# Mutating a nanobody against a DUF7662 domain protein

A lone loop arginine stood apart from the helix and strand residues that made up the rest of the binding site. It belonged to the target, a DUF7662 domain-containing protein from Pseudomonadota, shown here possibly as a single domain. All structures and binding changes were computed by a model, not measured.

Target sequence: MREKNKMRKYAALHSHLSRRNGRPEMLTFEDIEQIIGKPLPESASKHRSFWANDNQDHHSHARAWMKAGYRVAYLDREQKVVRFERTR

Starting nanobody: QVQLVESGGGLVQSGDSLRLSCTASGRISSFHTLGWYRQAPGKRRELVADIVGLGFTDYADSVKGRFTISRDNTKDTVYLQMNSLKPEDTAVYYCNAYRLRGQKDYWGKGTQVTVSS

Co-folded model of the target and the binder:
């Protein structure tokens, strides 16, 4: 239960991307907030590294998309858009 | 609660065209994904086409170049234009709408498309 709480904020992102079944996905930051039901932290807008494809424990957001078989392939912080693609 | 109603199915000849419509009881602009699936007898339901997010479209390989998905937000309707129909396209076609909040799927009851040789 406690380990899953670290993944809980972004579990819905994992579920959403898994539904795409490897197909490309483009989401706005607002779309991601709708998926997870909570606001993204300020670091999502302020730091490109928030979107790094880094599967470390404290990066539960990156684990969510990476465990769904995806990577962030494109990021536009001004337009607040992320493109996810199959890691292949 | 959103209802989806498909129309436009029928019996046609190989090479013919059909246009399916799916009208929603709510605003289709509220959905992240709008799509068409199909299921032939004895087969699994498969994705035919969808419109995702900012208008990104995707098609099954078997229908690329022949089918076109589109939408009209003012009519809350999703379309599937099916050209150059083949007997292999025979199936019940289902409209799908997917809402990001709550990850909620909505399905129509389906419309039969039958393509004879």
């Amino acid at each position: 239960m406690r380990e899953k709480n670290k993944m809980r904020k972004y579990a819905a992102l994992h579920s959403h991307l898994s539904r795409r079944n490897g197909r490309p996905e483009m989401l706005t930051f607002e779309d991601i907030e709708q998926i997870i039901g909570k606001p993204l932290p300020e670091s999502a807008s302020k730091h490109r590294s928030f979107w790094a494809n880094d599967n470390q424990d404290h990066h539960s957001h990156a684990r969510a998309w990476m465990k769904a078989g995806y990577r962030v392939a494109y990021l536009d912080r001004e337009q607040k858009v992320v493109r996810f693609e199959r890691t292949r | 609660q959103v209802q989806l109603v498909e129309s436009g199915g029928g019996l046609v000849q190989s090479g013919d065209s059909l246009r399916l419509s799916c009208t929603a009881s709510g605003r289709i602009s509220s959905f992240h994904t709008l799509g068409w699936y199909r299921q032939a007898p004895g087969k699994r339901r498969e994705l035919v086409a969808d419109i995702v997010g900012l208008g990104f479209t995707d098609y099954a390989d078997s229908v690329k170049g022949r089918f076109t998905i589109s939408r009209d937000n003012t009519k809350d309707t999703v379309y599937l234009q099916m050209n150059s129909l083949k007997p292999e396209d025979t199936a019940v076609y289902y409209c799908n709408a997917y809402r990001l909040r709550g990850q909620k799927d909505y399905w129509g009851k389906g419309t039969q498309v039958t393509v004879s040789s």

Numbering is sequential along each chain, without an antibody scheme. Every mutation was in the binder, and each design was compared with the reference, the best design up to that point.

At the start, the target's loop residue Arg23 formed salt bridges with binder Asp50 and Asp58 and touched framework Leu47. Among the target's helical residues, Arg20 also paired with Asp50, Arg19 paired with binder Asp105, and His16 lay against binder His32, Tyr98 and Gln103.

## Threonine 33 to glutamine, asparagine 96 to arginine

This pair was predicted to be deleterious. Thr33 in CDR1 had made no lasting contact, and Asn96 in CDR3 had only grazed target Arg19. Arg96 may have repelled that arginine, but the new complex was too uncertain to tell.

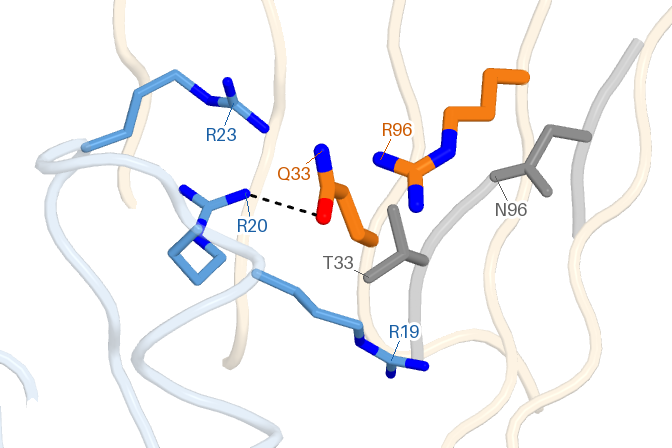
Threonine 33 to glutamine and asparagine 96 to arginine, with old side chains gray, new ones orange, and target Arg19, Arg20 and Arg23 blue. In every panel, a dashed line is a polar contact in that particular model; the text goes by what most predictions agree on, which may be fewer bonds.

## Histidine 32 to arginine, threonine 33 to aspartate

These CDR1 mutations were predicted to be beneficial, and the design became the reference. His32 had rested on target His16 and hydrogen-bonded to Glu25. Arg32 formed a salt bridge with that glutamate, despite lying near target Arg20, and Asp33 added one to target Arg19. The charge pairs together plausibly outweighed binder Gln103 losing its packing on His16 and its hydrogen bond to the target's Ala12 backbone.

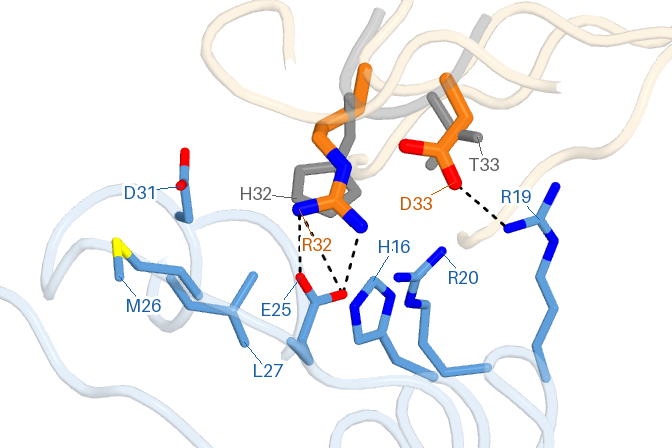
Histidine 32 to arginine and threonine 33 to aspartate, with target His16, Arg19, Arg20 and Glu25.

## Aspartate 33 to isoleucine, leucine 100 to isoleucine

A strongly deleterious effect was predicted, with no reliable binding geometry. Isoleucine could not keep the Asp33 salt bridge to target Arg19. In CDR3, its earlier branching may also have altered the fit Leu100 had against target Asp31 and Ile35.

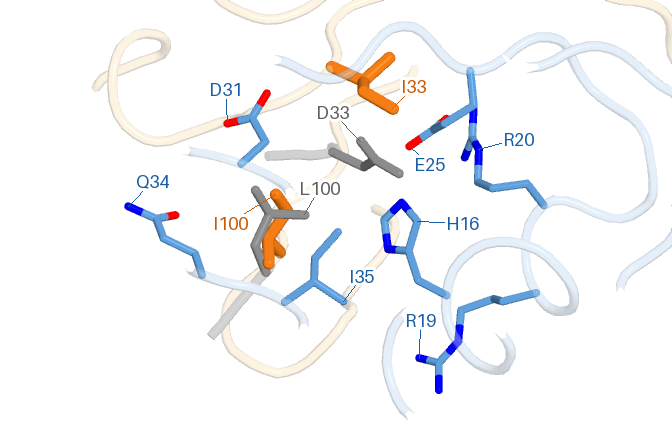
Aspartate 33 and leucine 100 to isoleucine, with target Arg19, Asp31 and Ile35.

## Aspartate 33 to tyrosine, aspartate 50 to glycine, leucine 100 to tyrosine, aspartate 105 to alanine

The combination was predicted to be strongly deleterious. It removed carboxylates that had paired with target Arg19, Arg20 and Arg23, and enlarged the side chain facing target Ile35. Lost charge pairing was a likely cause, though the binder could not be placed with confidence.

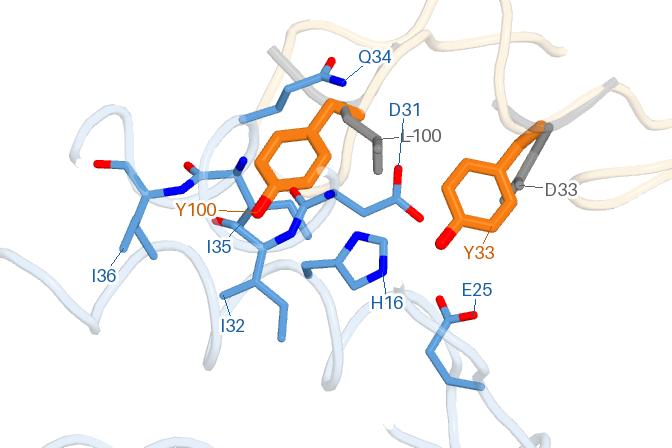
Leucine 100 and aspartate 33 to tyrosine, overlaid on the earlier pose, with target His16, Glu25, Asp31 and Ile35.

## Aspartate 50 to valine, valine 52 to proline, asparagine 96 to glutamine, tyrosine 98 to arginine

This set was predicted to be highly deleterious and gave no dependable complex. In the reference, Tyr98 had lain against target His16 and Arg19 and hydrogen-bonded to the histidine, while Asn96 had hydrogen-bonded to Arg19. Disturbing these contacts, losing the Asp50 salt bridges or constraining CDR2 with proline could each have contributed.

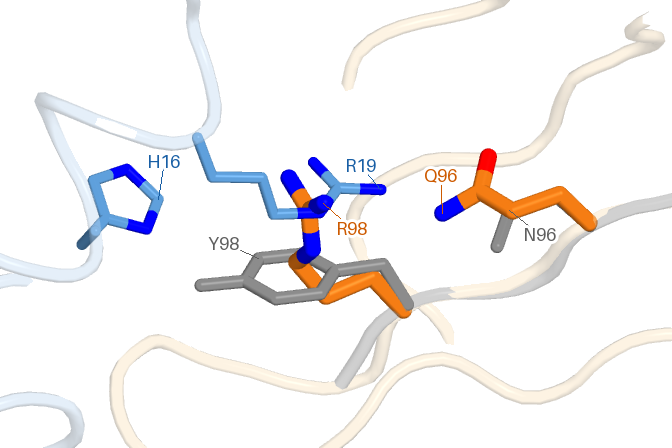
Tyrosine 98 to arginine and asparagine 96 to glutamine, overlaid on the earlier pose, with target His16 and Arg19.

## Aspartate 50 to tyrosine, valine 52 to alanine

Together, these CDR2 mutations were predicted to be strongly deleterious. A bulky neutral ring replaced the carboxylate bridging target Arg20 and Arg23, and alanine shortened a side chain that had brushed Arg20. The resulting pose was uncertain, and the two effects could not be separated.

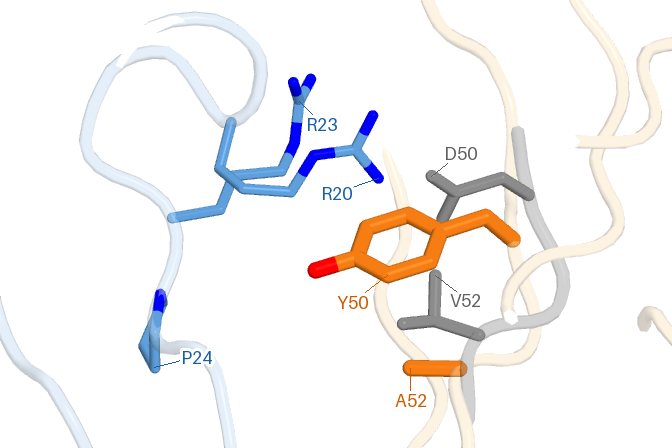
Aspartate 50 to tyrosine and valine 52 to alanine, with target Arg20, Arg23 and Pro24.

## Aspartate 50 to arginine

The charge reversal was predicted to be beneficial and was carried forward. Arg50 gave up the salt bridges to target Arg20 and Arg23 and hydrogen-bonded to the Arg19 backbone, close to the positive charges of Arg19 and Arg20.

Elsewhere, binder Arg32 gained a hydrogen bond to the target's Met26 backbone, Asp33 gained a salt bridge to Arg20, and binder Phe56 replaced Leu47 against Arg23. This rearrangement may have more than offset the repulsion.

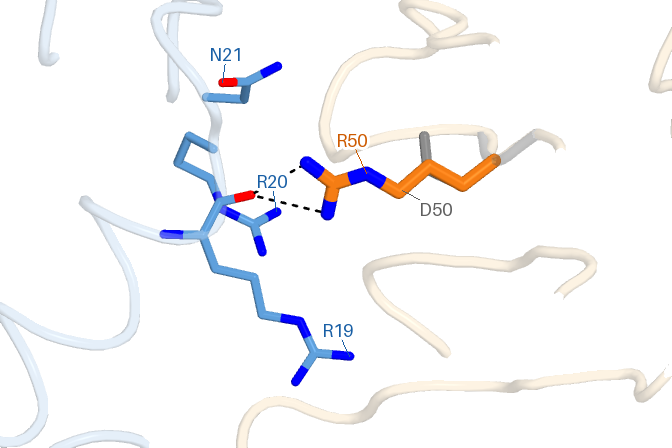
Aspartate 50 to arginine, with the old binder overlaid on the new pose, near target Arg19, Arg20 and Asn21.

## Arginine 50 to aspartate, leucine 54 to glycine, phenylalanine 56 to valine, aspartate 58 to histidine

This reworking of CDR2 was predicted to be strongly deleterious. Asp50 regained a salt bridge to target Arg23, while His58 exchanged one for a hydrogen bond and packing. Leu54 had covered target Pro24 and Met26, and Phe56 had covered Arg23 and Pro24, but neither smaller replacement kept a steady contact.

Binder Val52, Thr57 and Arg101 also lost contacts. The reduced packing probably cost more than a new salt bridge from Arg32 to target Asp31 returned.

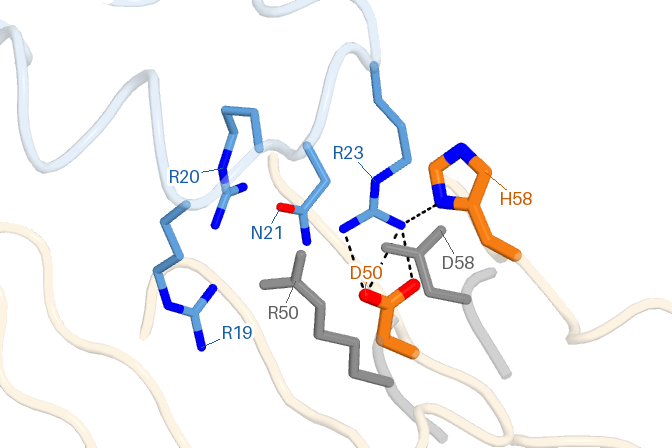
Arginine 50 to aspartate and aspartate 58 to histidine, with target Arg19, Arg20 and Arg23.

## Aspartate 58 to tryptophan

The mutation was predicted to be strongly deleterious, leaving no trustworthy pose. With arginine at position 50, Asp58 had been the remaining acidic partner of target Arg23. Removing it may have left too much positive charge uncompensated.

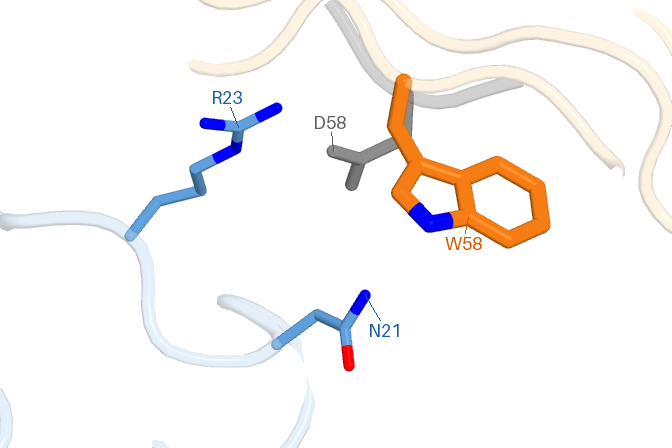
Aspartate 58 to tryptophan, overlaid on the earlier pose, with target Asn21 and Arg23.

## Arginine 50 to glutamate, aspartate 58 to tryptophan, glutamine 103 to leucine, lysine 104 to glutamine

These mutations were predicted to be beneficial, and all entered the reference. Glu50 formed salt bridges with target Arg20 and Arg23. Binder Glu50, Trp58 and Leu47 now packed around Arg23, which Phe56 had left. Tryptophan was perhaps tolerated here because Glu50 supplied the missing negative charge.

In CDR3, Leu103 kept the glutamine's packing against target Ala12 and Ile35, a suitably nonpolar patch, but not its hydrogen bond to the His16 backbone. Position 104 made no steady contact before or after. Arg32 lost its bond to target Met26, and Val52 loosened from Arg20. No single mutation could be credited.

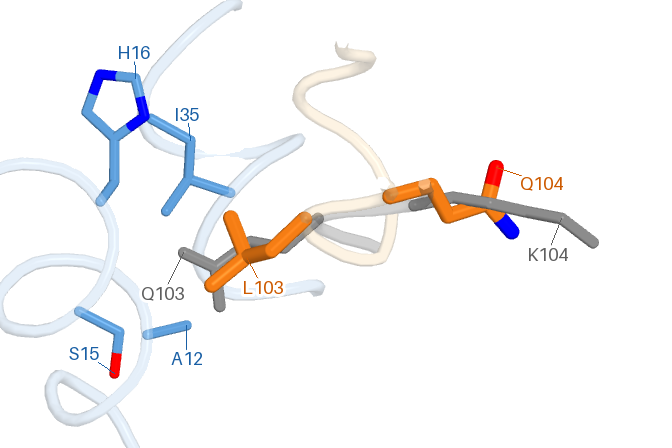
Glutamine 103 to leucine and lysine 104 to glutamine, with target Ala12, Ser15, His16 and Ile35.

## Leucine 100 to phenylalanine, aspartate 105 to tyrosine

The two CDR3 aromatics were predicted to be highly deleterious. Tyrosine could not replace the salt bridge from Asp105 to target Arg19, and phenylalanine may have crowded target Asp31 and Ile35. Without a reliable complex, both explanations remained tentative.

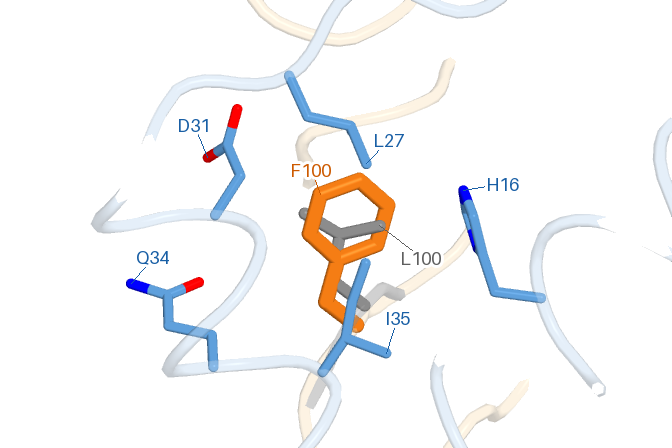
Leucine 100 to phenylalanine, with target Leu27, Asp31, Gln34 and Ile35.

## Valine 52 to glycine

Removing this side chain was predicted to be deleterious. Valine's light touch on target Arg20 disappeared, which seemed too small a loss to explain the result. Glycine may have loosened CDR2. Binder Asp33 also came near the like charge of target Glu25, although Arg32 gained bonds to target Met26 and Asp31.

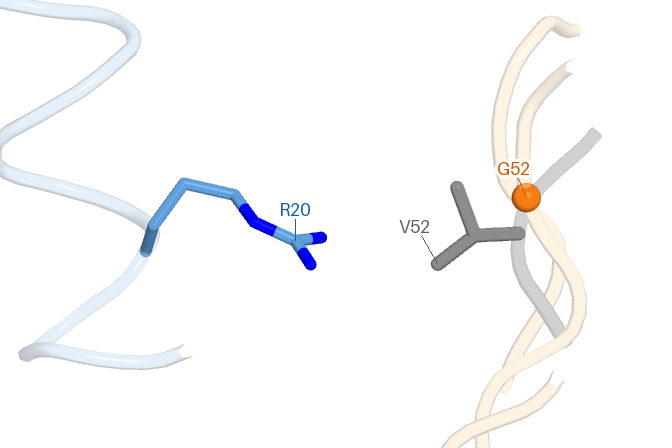
Valine 52 to glycine, with target Arg20.

## Glutamate 50 to serine, tyrosine 98 to phenylalanine

The prediction for this pair was strongly deleterious, with the binder's placement unresolved. Serine lacked the charge that had engaged target Arg20 and Arg23. Phenylalanine kept the ring but lacked the hydroxyl suited to hydrogen bonding with target His16. Either loss could have mattered.

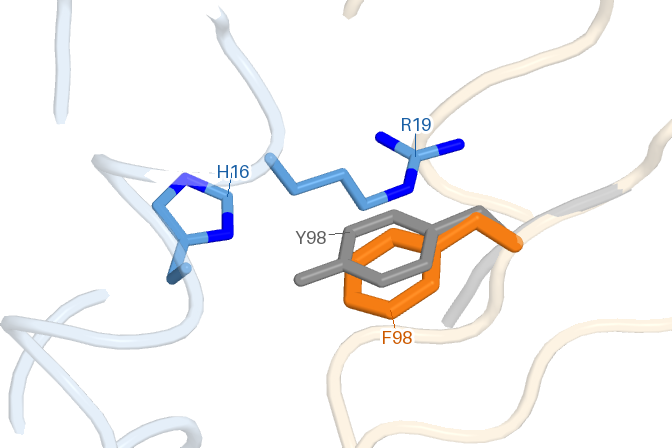
Tyrosine 98 to phenylalanine, overlaid on the earlier pose, with target His16 and Arg19.

## Arginine 32 to tyrosine, leucine 100 to isoleucine

These mutations were predicted to be deleterious. Tyr32 lay against target His16, Glu25 and Leu27 and hydrogen-bonded to Glu25 and the Met26 backbone. Ile100 kept the leucine's contacts and added target Gln34. However, the salt bridge to Glu25 was gone and binder Leu103 had left Ile35, losses that may have outweighed the broader packing.

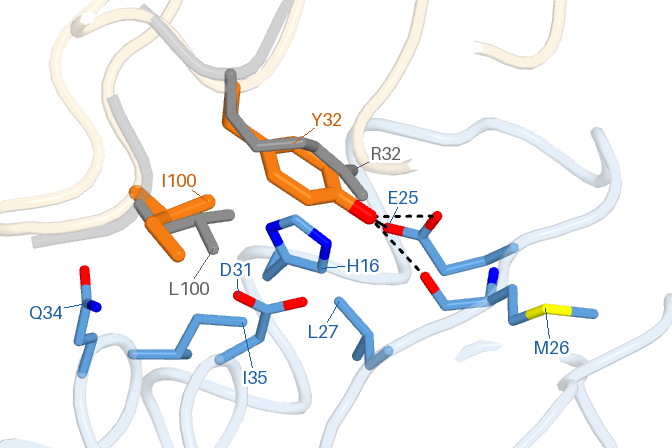
Arginine 32 to tyrosine and leucine 100 to isoleucine, with target His16, Glu25, Leu27, Gln34 and Ile35.

## Glutamate 50 to aspartate, tyrosine 98 to leucine, leucine 100 to glutamine, aspartate 105 to glycine

This combination was predicted to be strongly deleterious and yielded no credible pose. Position 50 kept its charge with a shorter reach. CDR3 lost its ring against target His16, its nonpolar side chain facing Asp31 and Ile35, and its salt bridge to Arg19, plausibly weakening much of the interface at once.

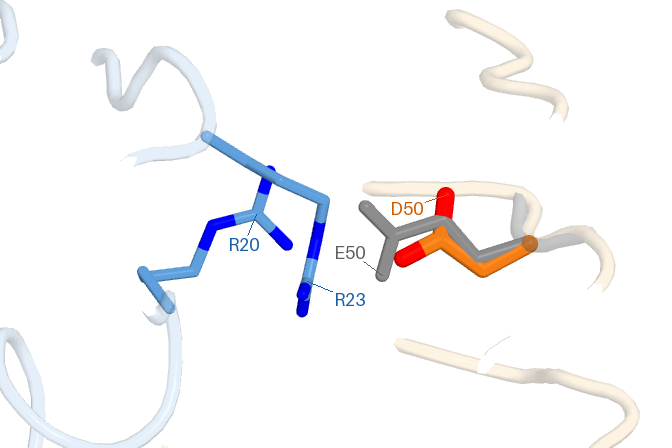
Glutamate 50 to aspartate, overlaid on the earlier pose, with target Arg20 and Arg23.

## Valine 52 to glutamine

Glutamine here was predicted to be strongly deleterious. The longer, polar side chain only skimmed target Arg20, Pro24, Glu25 and Met26. Binder Arg32 and Leu54 gained contacts with Met26, and Arg32 paired with target Asp31. However, Asp33 and Asn96 lost their bonds to target Arg19, and Leu103 left Ile35, suggesting that the binder had shifted away from more valuable helical contacts.

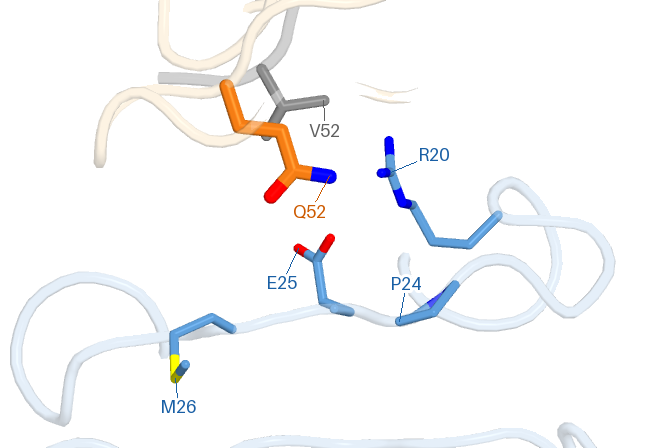
Valine 52 to glutamine, with target Arg20, Pro24, Glu25 and Met26.

## The best design and what the target favored

The best design carried histidine 32 to arginine, threonine 33 to aspartate, aspartate 50 to glutamate, aspartate 58 to tryptophan, glutamine 103 to leucine and lysine 104 to glutamine. Its predicted binding was far better than the starting nanobody's, and its interface was confidently modelled.

Final nanobody: QVQLVESGGGLVQSGDSLRLSCTASGRISSFRDLGWYRQAPGKRRELVAEIVGLGFTWYADSVKGRFTISRDNTKDTVYLQMNSLKPEDTAVYYCNAYRLRGLQDYWGKGTQVTVSS

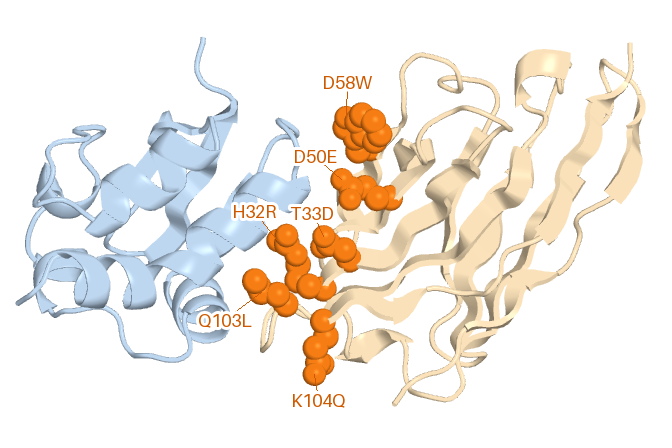
The final complex, with the target pale blue, the binder pale orange and side chains that differ from the start as orange spheres.

The predictions favored acidic partners for the target's arginines: binder Asp33 for Arg19 and Arg20, Glu50 for Arg20 and Arg23, and Asp105 for Arg19. Binder Arg32 supplied the opposite charge for target Glu25. Position 50 also accepted arginine while Asp58 paired with Arg23, and Trp58 was favored only in a design with Glu50, suggesting that one of those two positions should stay acidic.

Around these charges, the favored binder kept Tyr98 against target His16 and Arg19, Asn96 hydrogen-bonded to Arg19, Leu47 against Arg23, and leucines 100 and 103 against Ile35, although none was mutated alone. Valine at position 52 was preferred to both glycine and glutamine. The predictions disfavored designs that removed Arg19's acidic partners, shrank the nonpolar side chains of CDR2, or gained contacts on the target's strand at the expense of its helices.